A phenylalanine in an aspartate-rich loop is the centerpiece of this site on the probable hydrogenase accessory protein HypC, a bacterial protein. The binder is a nanobody modelled around that ring. Every structure and binding outcome here is computed, and none comes from a measurement.

Target sequence: MCLAIPMRVTKVEGDPDDFTTNQIATVDVDGISKEIRLDIVDHWPSIGDYLIIHAGFAIHSLEPKEAERNLELLRELAASTPDELLYKIP

Starting nanobody: EVQLLESGGGEVQPGGSLRLSCAASGFTISSSIVSWYRQAPGKQREWVSTIQRFDRKSYAESVKGRFTISRDNAKNTLYLQMSSLRAEDTAVYYCAKHEYYEDRIMMESGIYWGQGTLVTVKP

Predicted starting complex, target first:
């Protein structure tokens, strides 16, 4: 089972209506900033939204409420899983 | 094999309209980032318009409000509807596909080009 953990957006660069701008979000992963490309994301994110990421590209943008439902599910799965197999959940 | 085939170019009077088509094969337009570029004689190729996934559309400032990019997913074809044409729109227009590589995808690193179609707006 491959579970994608939503990652919180801390910065957004570029213009969704201008492909020639650098369309990038920065997300926080355990205190480390990572740049994620927004070229193929379904909805342009705002700061505080969450991204589902594959291979350096955002695929889905989730508002905090939607992301919390996803995070809640992951926490429930983690509670039924041995500690050494747990994936970090924000 | 990725192939892009432009058509629909021709001569038109100022203020006229044309629709350019780009038939694609070897990839699926609906899941790709595809663009129109143009190159006037003696000038560098310039970006005109892009359609990204989920129909997010971009236009160069010089064509905003006059050009409309669209696609027909069933025909795997990209379109550029050009209206209110001006002499400065005279150029060879190219369809382009932006490449994604499996382990790192860079928008700028790969572009597949069509052969181009000439649009001439008579003075």
């Amino acid at each position: 089972m491959c579970l994608a953990i939503p990652m919180r957006v801390t910065k957004v660069e570029g213009d969704p209506d201008d492909f020639t701008t650098n369309q990038i979000a920065t997300v926080d992963v355990d205190g480390i900033s990572k740049e994620i490309r927004l070229d193929i994301v379904d909805h342009w994110p705002s700061i505080g939204d969450y991204l589902i990421i594959h291979a350096g590209f955002a695929i889905h943008s989730l508002e905090p409420k939607e992301a919390e439902r996803n995070l809640e599910l992951l926490r429930e799965l983690a509670a039924s899983t041995p500690d050494e197999l747990l994936y970090k959940i924000p | 094999e990725v192939q892009l085939l432009e058509s629909g170019g021709g001569e038109v009077q100022p203020g006229g309209s044309l629709r350019l088509s780009c038939a694609a094969s070897g990839f699926t337009i609906s899941s790709s980032i595809v663009s129109w570029y143009r190159q006037a004689p003696g000038k560098q190729r310039e970006w005109v318009s892009t359609i990204q996934r989920f129909d997010r559309k971009s236009y160069a400032e010089s064509v905003k409000g006059r050009f409309t990019i669209s696609r027909d997913n069933a025909k795997n074809t990209l379109y550029l509807q050009m209206s209110s044409l001006r002499a400065e729109d005279t150029a060879v227009y190219y369809c382009a596909k932006h490449e994604y590589y499996e382990d790192r995808i860079m928008m700028e690193s790969g572009i597949y080009w069509g052969q181009g179609t000439l649009v001439t707006v008579k003075p």

Numbering runs sequentially along each chain, not by an antibody scheme. The phenylalanine is the target's F19, initially surrounded by the binder's I33 (CDR1), W47 (framework), T50 and Q52 (CDR2), and H98 and M107 (CDR3). Each variant is made from the working design, the best so far, and compared with it.

Tell me if R53P, in the binder's CDR2, compromises predicted binding. It doesn't; it strengthens it. Proline rests against the target's I40 just as arginine does, and the binder's D103 gains a contact with target G56. Proline may steady the loop while supplying the nonpolar surface that I40 needs. R53P enters the working design.

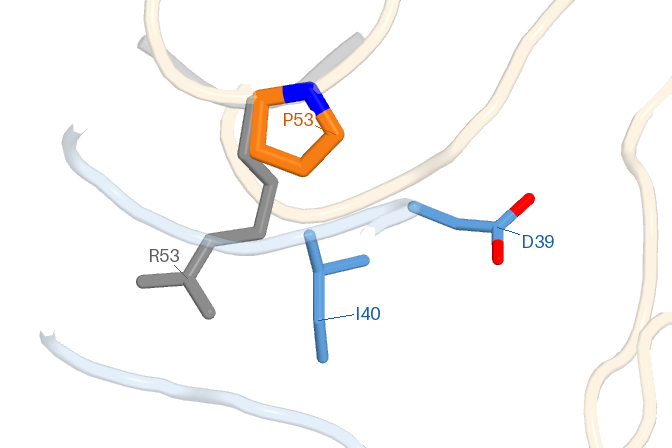
R53P beside target D39 and I40, with the old side chain in gray, the new one in orange and target residues in blue. Here and below, any dashes link polar atoms that lie close in one sampled model; the discussion ignores those that don't recur across predictions.

Which direction does predicted affinity move with S58K in CDR2? Sharply downward. The binder's serine hydrogen-bonds to the backbone of target D17, D18 and F19, whereas the lysine variant has no reliable modelled pose. The nearby aspartates might seem to invite a positive charge, but lysine is probably too long to sit so close to their backbone. S58 stays.

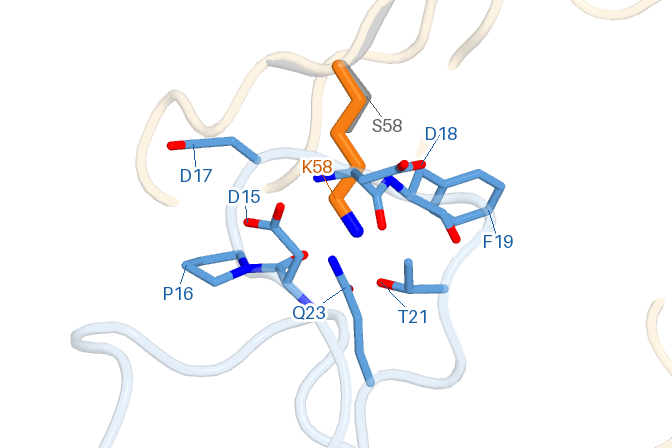
S58K laid onto the earlier pose, near target D17, D18 and F19.

If you tried R56Q in CDR2 with D103S in CDR3, what would you anticipate? The prediction is a steep decline, with no dependable pose. The binder's R56 lies against target P16 and W44 and hydrogen-bonds to the backbone of L38 and D39, while its D103 meets target A55 and G56. Glutamine may lack arginine's reach, though the pairing obscures which substitution matters. Neither is kept.

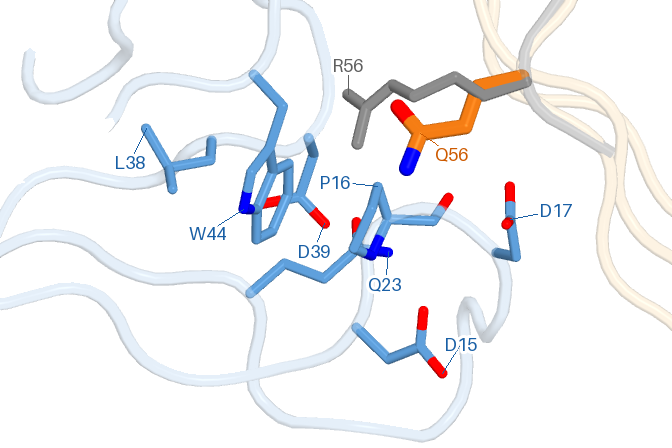
R56Q laid onto the earlier pose, among target P16, L38, D39 and W44.

How does the variant with Q52K and D103M stack up against the working design? Far behind it in predicted binding, and it cannot be placed with confidence. The binder's Q52 touches target F19 and hydrogen-bonds to Q23 and the D39 backbone. An amide both donates and accepts hydrogen bonds while lysine only donates, which could explain the loss, although D103M may contribute. Both are set aside.

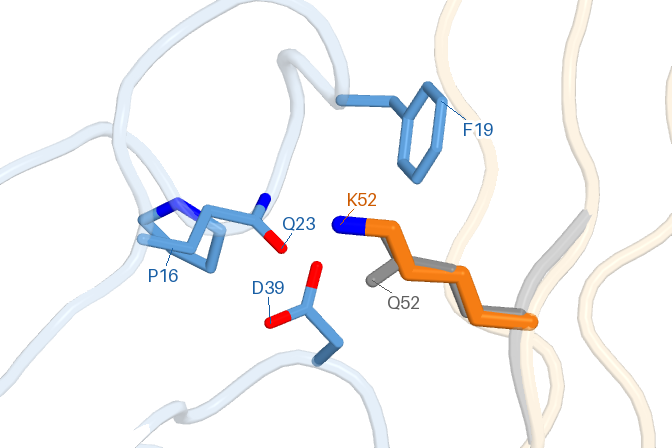
Q52K laid onto the earlier pose, near target F19, Q23 and D39.

Suppose D103P alone were present. Would this nanobody become a poorer binder? No, it is predicted to be about as good. The backbone hydrogen bond to target A55 goes, and proline only grazes that region. The binder's I105 leaves target D39 and F57, while its I33 picks up D39. D103 stays but seems dispensable, which casts suspicion on R56Q and Q52K in the earlier pairs.

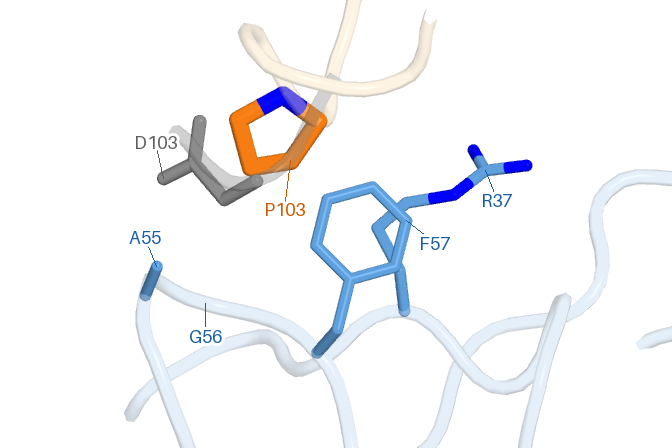
D103P beside target R37, A55, G56 and F57.

True or false: P53E strengthens predicted binding. False; it gets much weaker. Proline's contact with target I40 gives way to a complex with no trustworthy pose. Length alone is an unlikely cause, since arginine also fits here. More plausibly, glutamate is repelled by a target stretch that carries D39 and D42. P53 remains.

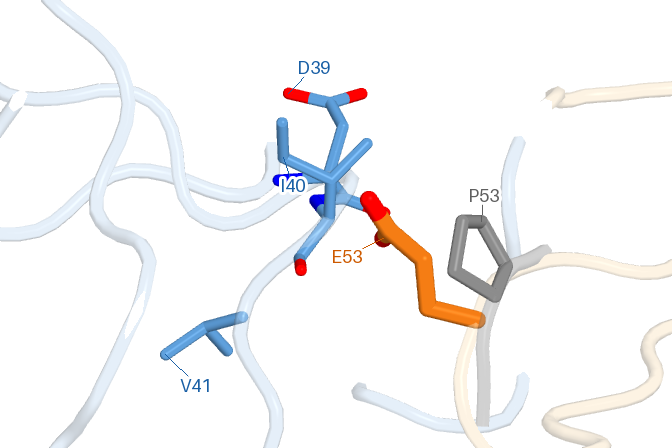
P53E laid onto the earlier pose, beside target D39, I40 and V41.

Tell me if R56K together with S58F compromises binding. Yes, predicted binding is badly compromised, and no convincing pose emerges. Both original CDR2 residues hydrogen-bond to the target's backbone. Lysine keeps the charge but lacks arginine's broad array of donors, and phenylalanine has no hydroxyl. Either could be responsible, and neither is carried forward.

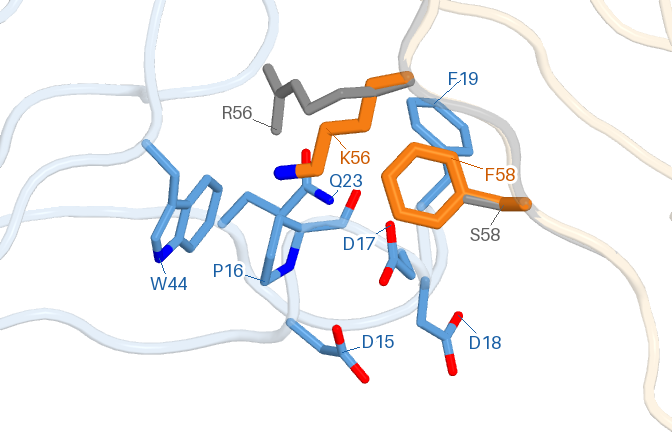
R56K and S58F laid onto the earlier pose, near target P16, D17, D18, F19 and W44.

Which way does affinity move with S58Q? Far downward, by prediction. Glutamine can form hydrogen bonds, yet the variant finds no reliable way to sit on the target. Polarity is apparently not enough: serine's bonds to the target backbone from D17 to F19 probably depend on its shortness. The working design keeps serine.

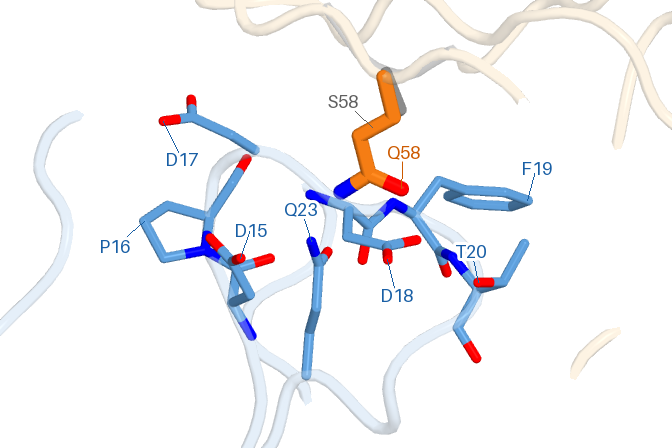
S58Q laid onto the earlier pose, near target D17, D18, F19 and T20.

If you tried F54V in CDR2, what outcome would you expect? A decline in predicted binding. The binder's phenylalanine covers target V41 and D42, whereas valine reaches only D42. Both are hydrophobic, so the ring's greater span is the likely advantage. F54 is retained.

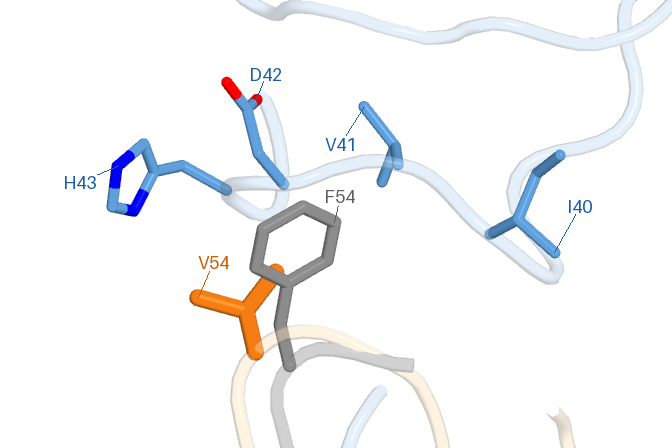
F54V beside target I40, V41, D42 and H43.

How does the Y100L variant, altered in CDR3, compare with the working design? It is ahead on predicted binding. Leucine lies against target I40 and F57 just as tyrosine does, so the contacts alone don't explain the gain. A smaller, purely nonpolar side chain may fit this hydrophobic patch more comfortably. Y100L joins R53P.

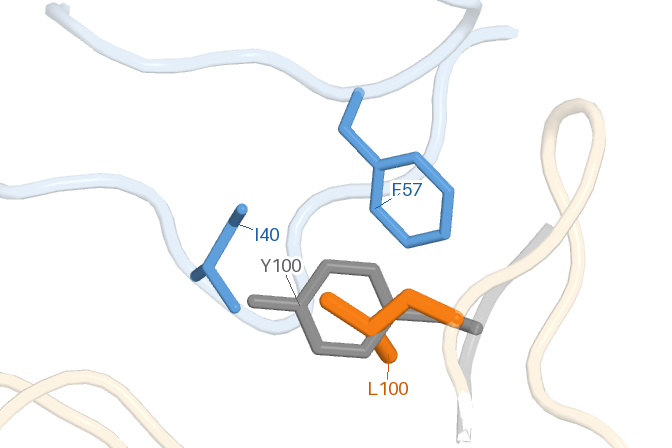
Y100L beside target I40 and F57.

Suppose R104S and I105L were present in CDR3. Would the nanobody be a poorer binder? Yes, it is predicted to be. The binder's I105 packs against target F19, D39 and F57, but leucine merely brushes R37. Serine also gives up R104's faint contacts with target R37 and F57. The lost isoleucine packing looks the likelier cause, though it is not isolated. Both substitutions are dropped.

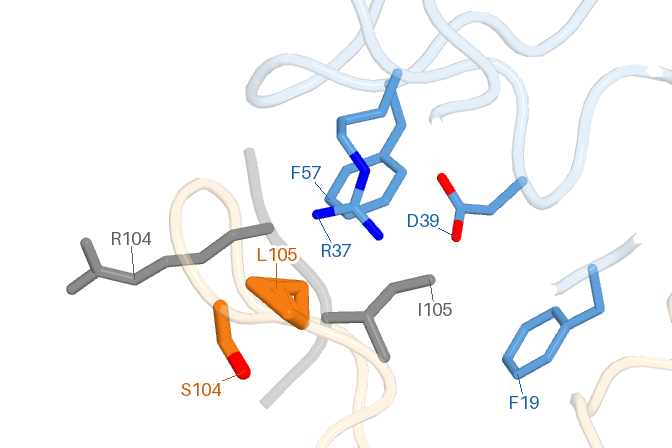
R104S and I105L near target F19, R37, D39 and F57.

True or false: I105P with M106P strengthens binding. True, predicted binding improves. The binder's P105 only skims target N22 and R37, but P106 takes over F19 and D39, where methionine has no lasting contact. Elsewhere, binder I33, W47 and M107 gain target D39, F19 and T20 respectively, while L100 loses target I40. Adjacent prolines may stiffen CDR3 in a shape that suits the site. They share the credit, and both enter the working design.

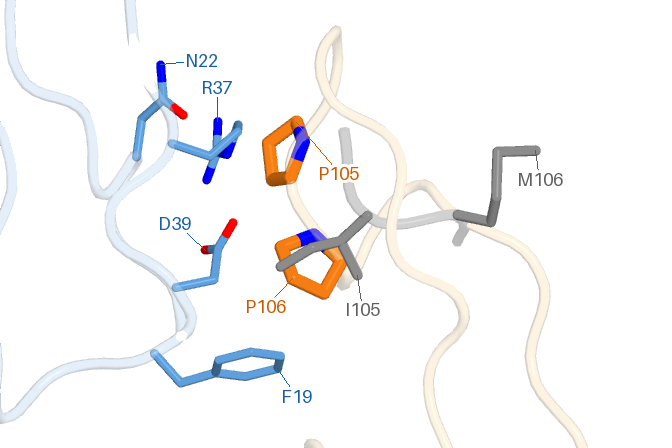
I105P and M106P near target F19, N22, R37 and D39, with the old binder laid onto the new pose.

Tell me if S58F on its own compromises predicted binding. Yes, severely. The ring lies against target D17, D18 and F19, but serine's backbone hydrogen bonds vanish. Although binder R56 gains a bond to the target's P16 backbone, binder Q52 loses target F19 and Q23, and binder W47 loses target T20. Bulk here seems to unsettle the neighbors too, so S58 stays.

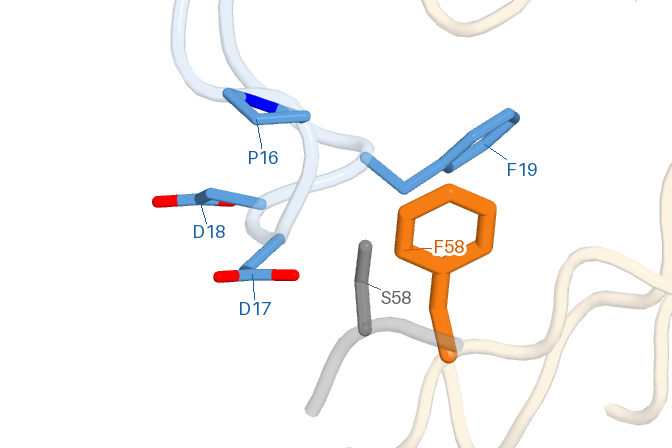
S58F beside target P16, D17, D18 and F19.

Which direction does predicted affinity move with E102D and M107P in CDR3? Steeply downward. The binder's E102 rests on target G56 and F57, which the shorter aspartate hardly reaches, and proline forfeits M107's hold on target F19 and T20. Binder I33 and W47 lose target D39 and F19 respectively, while binder L100 and P106 gain target I40 and R37. Uncovering F19 may be the main cost, but either substitution could contribute. Neither is kept.

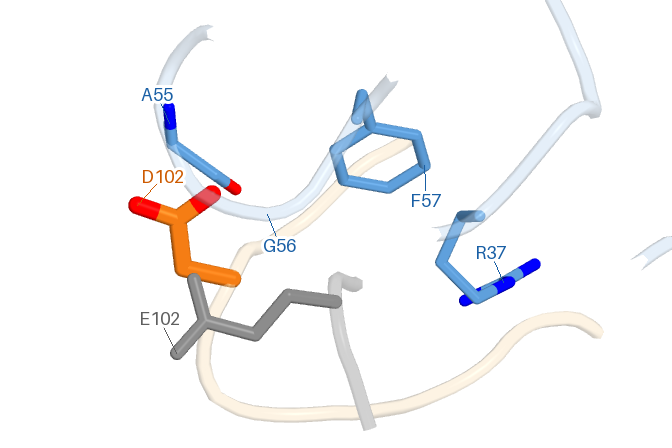
E102D near target R37, A55, G56 and F57.

If you tried R104K, what would you anticipate? Essentially no change in predicted binding. Arginine and lysine are both positive, and each makes only glancing contact with target R37, so this CDR3 position probably lies at the fringe of the interface. R104 remains.

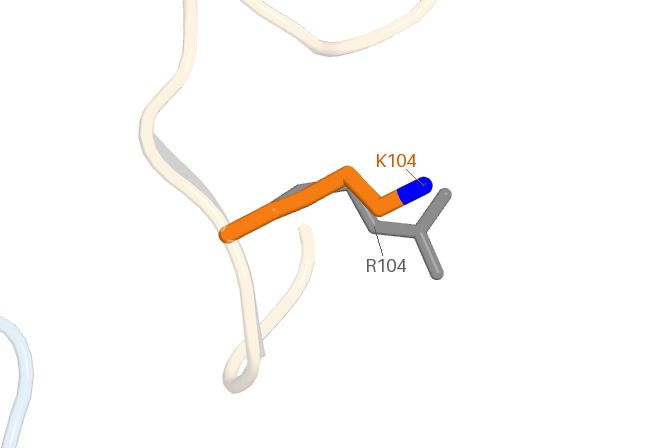
R104K, with no target residue close enough to be drawn.

How does the variant with Y101T and E102Y stack up on predicted binding? Roughly level with the working design. Binder position 101 only brushes target R37 and F57 either way. Tyrosine at 102 keeps target F57 but lets go of G56, while binder L100 regains target I40. These small shifts may cancel, and the pair is not adopted.

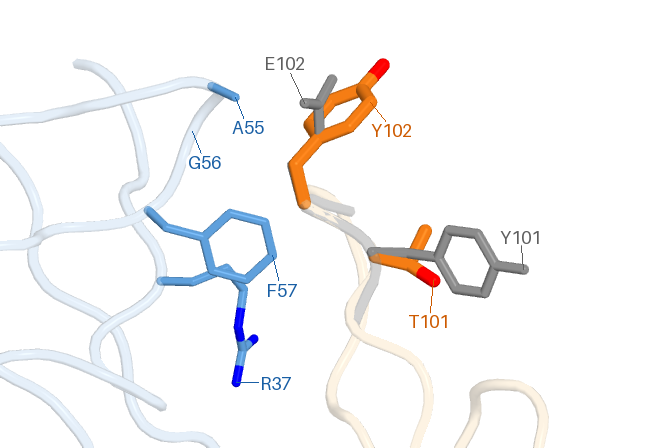
Y101T and E102Y near target R37, A55, G56 and F57.

The best design of the series carries R53P, Y100L, I105P and M106P. It ranks far above the start in predicted binding, with a confidently modelled interface.

Final nanobody: EVQLLESGGGEVQPGGSLRLSCAASGFTISSSIVSWYRQAPGKQREWVSTIQPFDRKSYAESVKGRFTISRDNAKNTLYLQMSSLRAEDTAVYYCAKHELYEDRPPMESGIYWGQGTLVTVKP

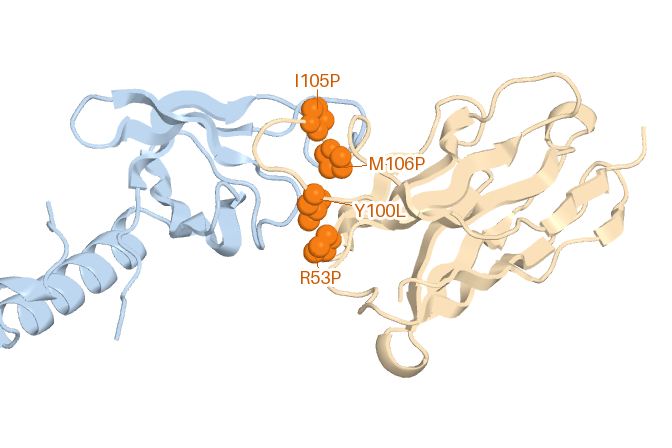
The whole final complex, with the target in pale blue, the binder in pale orange and side chains that differ from the start as orange spheres.

The predictions favor a binder that encloses the target's F19, here with I33, W47, T50, Q52, H98, P106 and M107, and hydrogen-bonds to the target backbone nearby. In CDR2 they favor a small hydroxyl side chain at 58, proline at 53 and a broad hydrophobic ring at 54. An amide at 52 and arginine at 56 also appear important, though that evidence comes from paired substitutions. In CDR3 they favor leucine at 100 against target F57, prolines together at 105 and 106, and probably methionine at 107, with more latitude from 101 to 104. They point away from long or bulky residues at 58, a negative charge at 53, a small side chain at 54, and CDR3 changes that withdraw packing from the target's F19 without replacing it.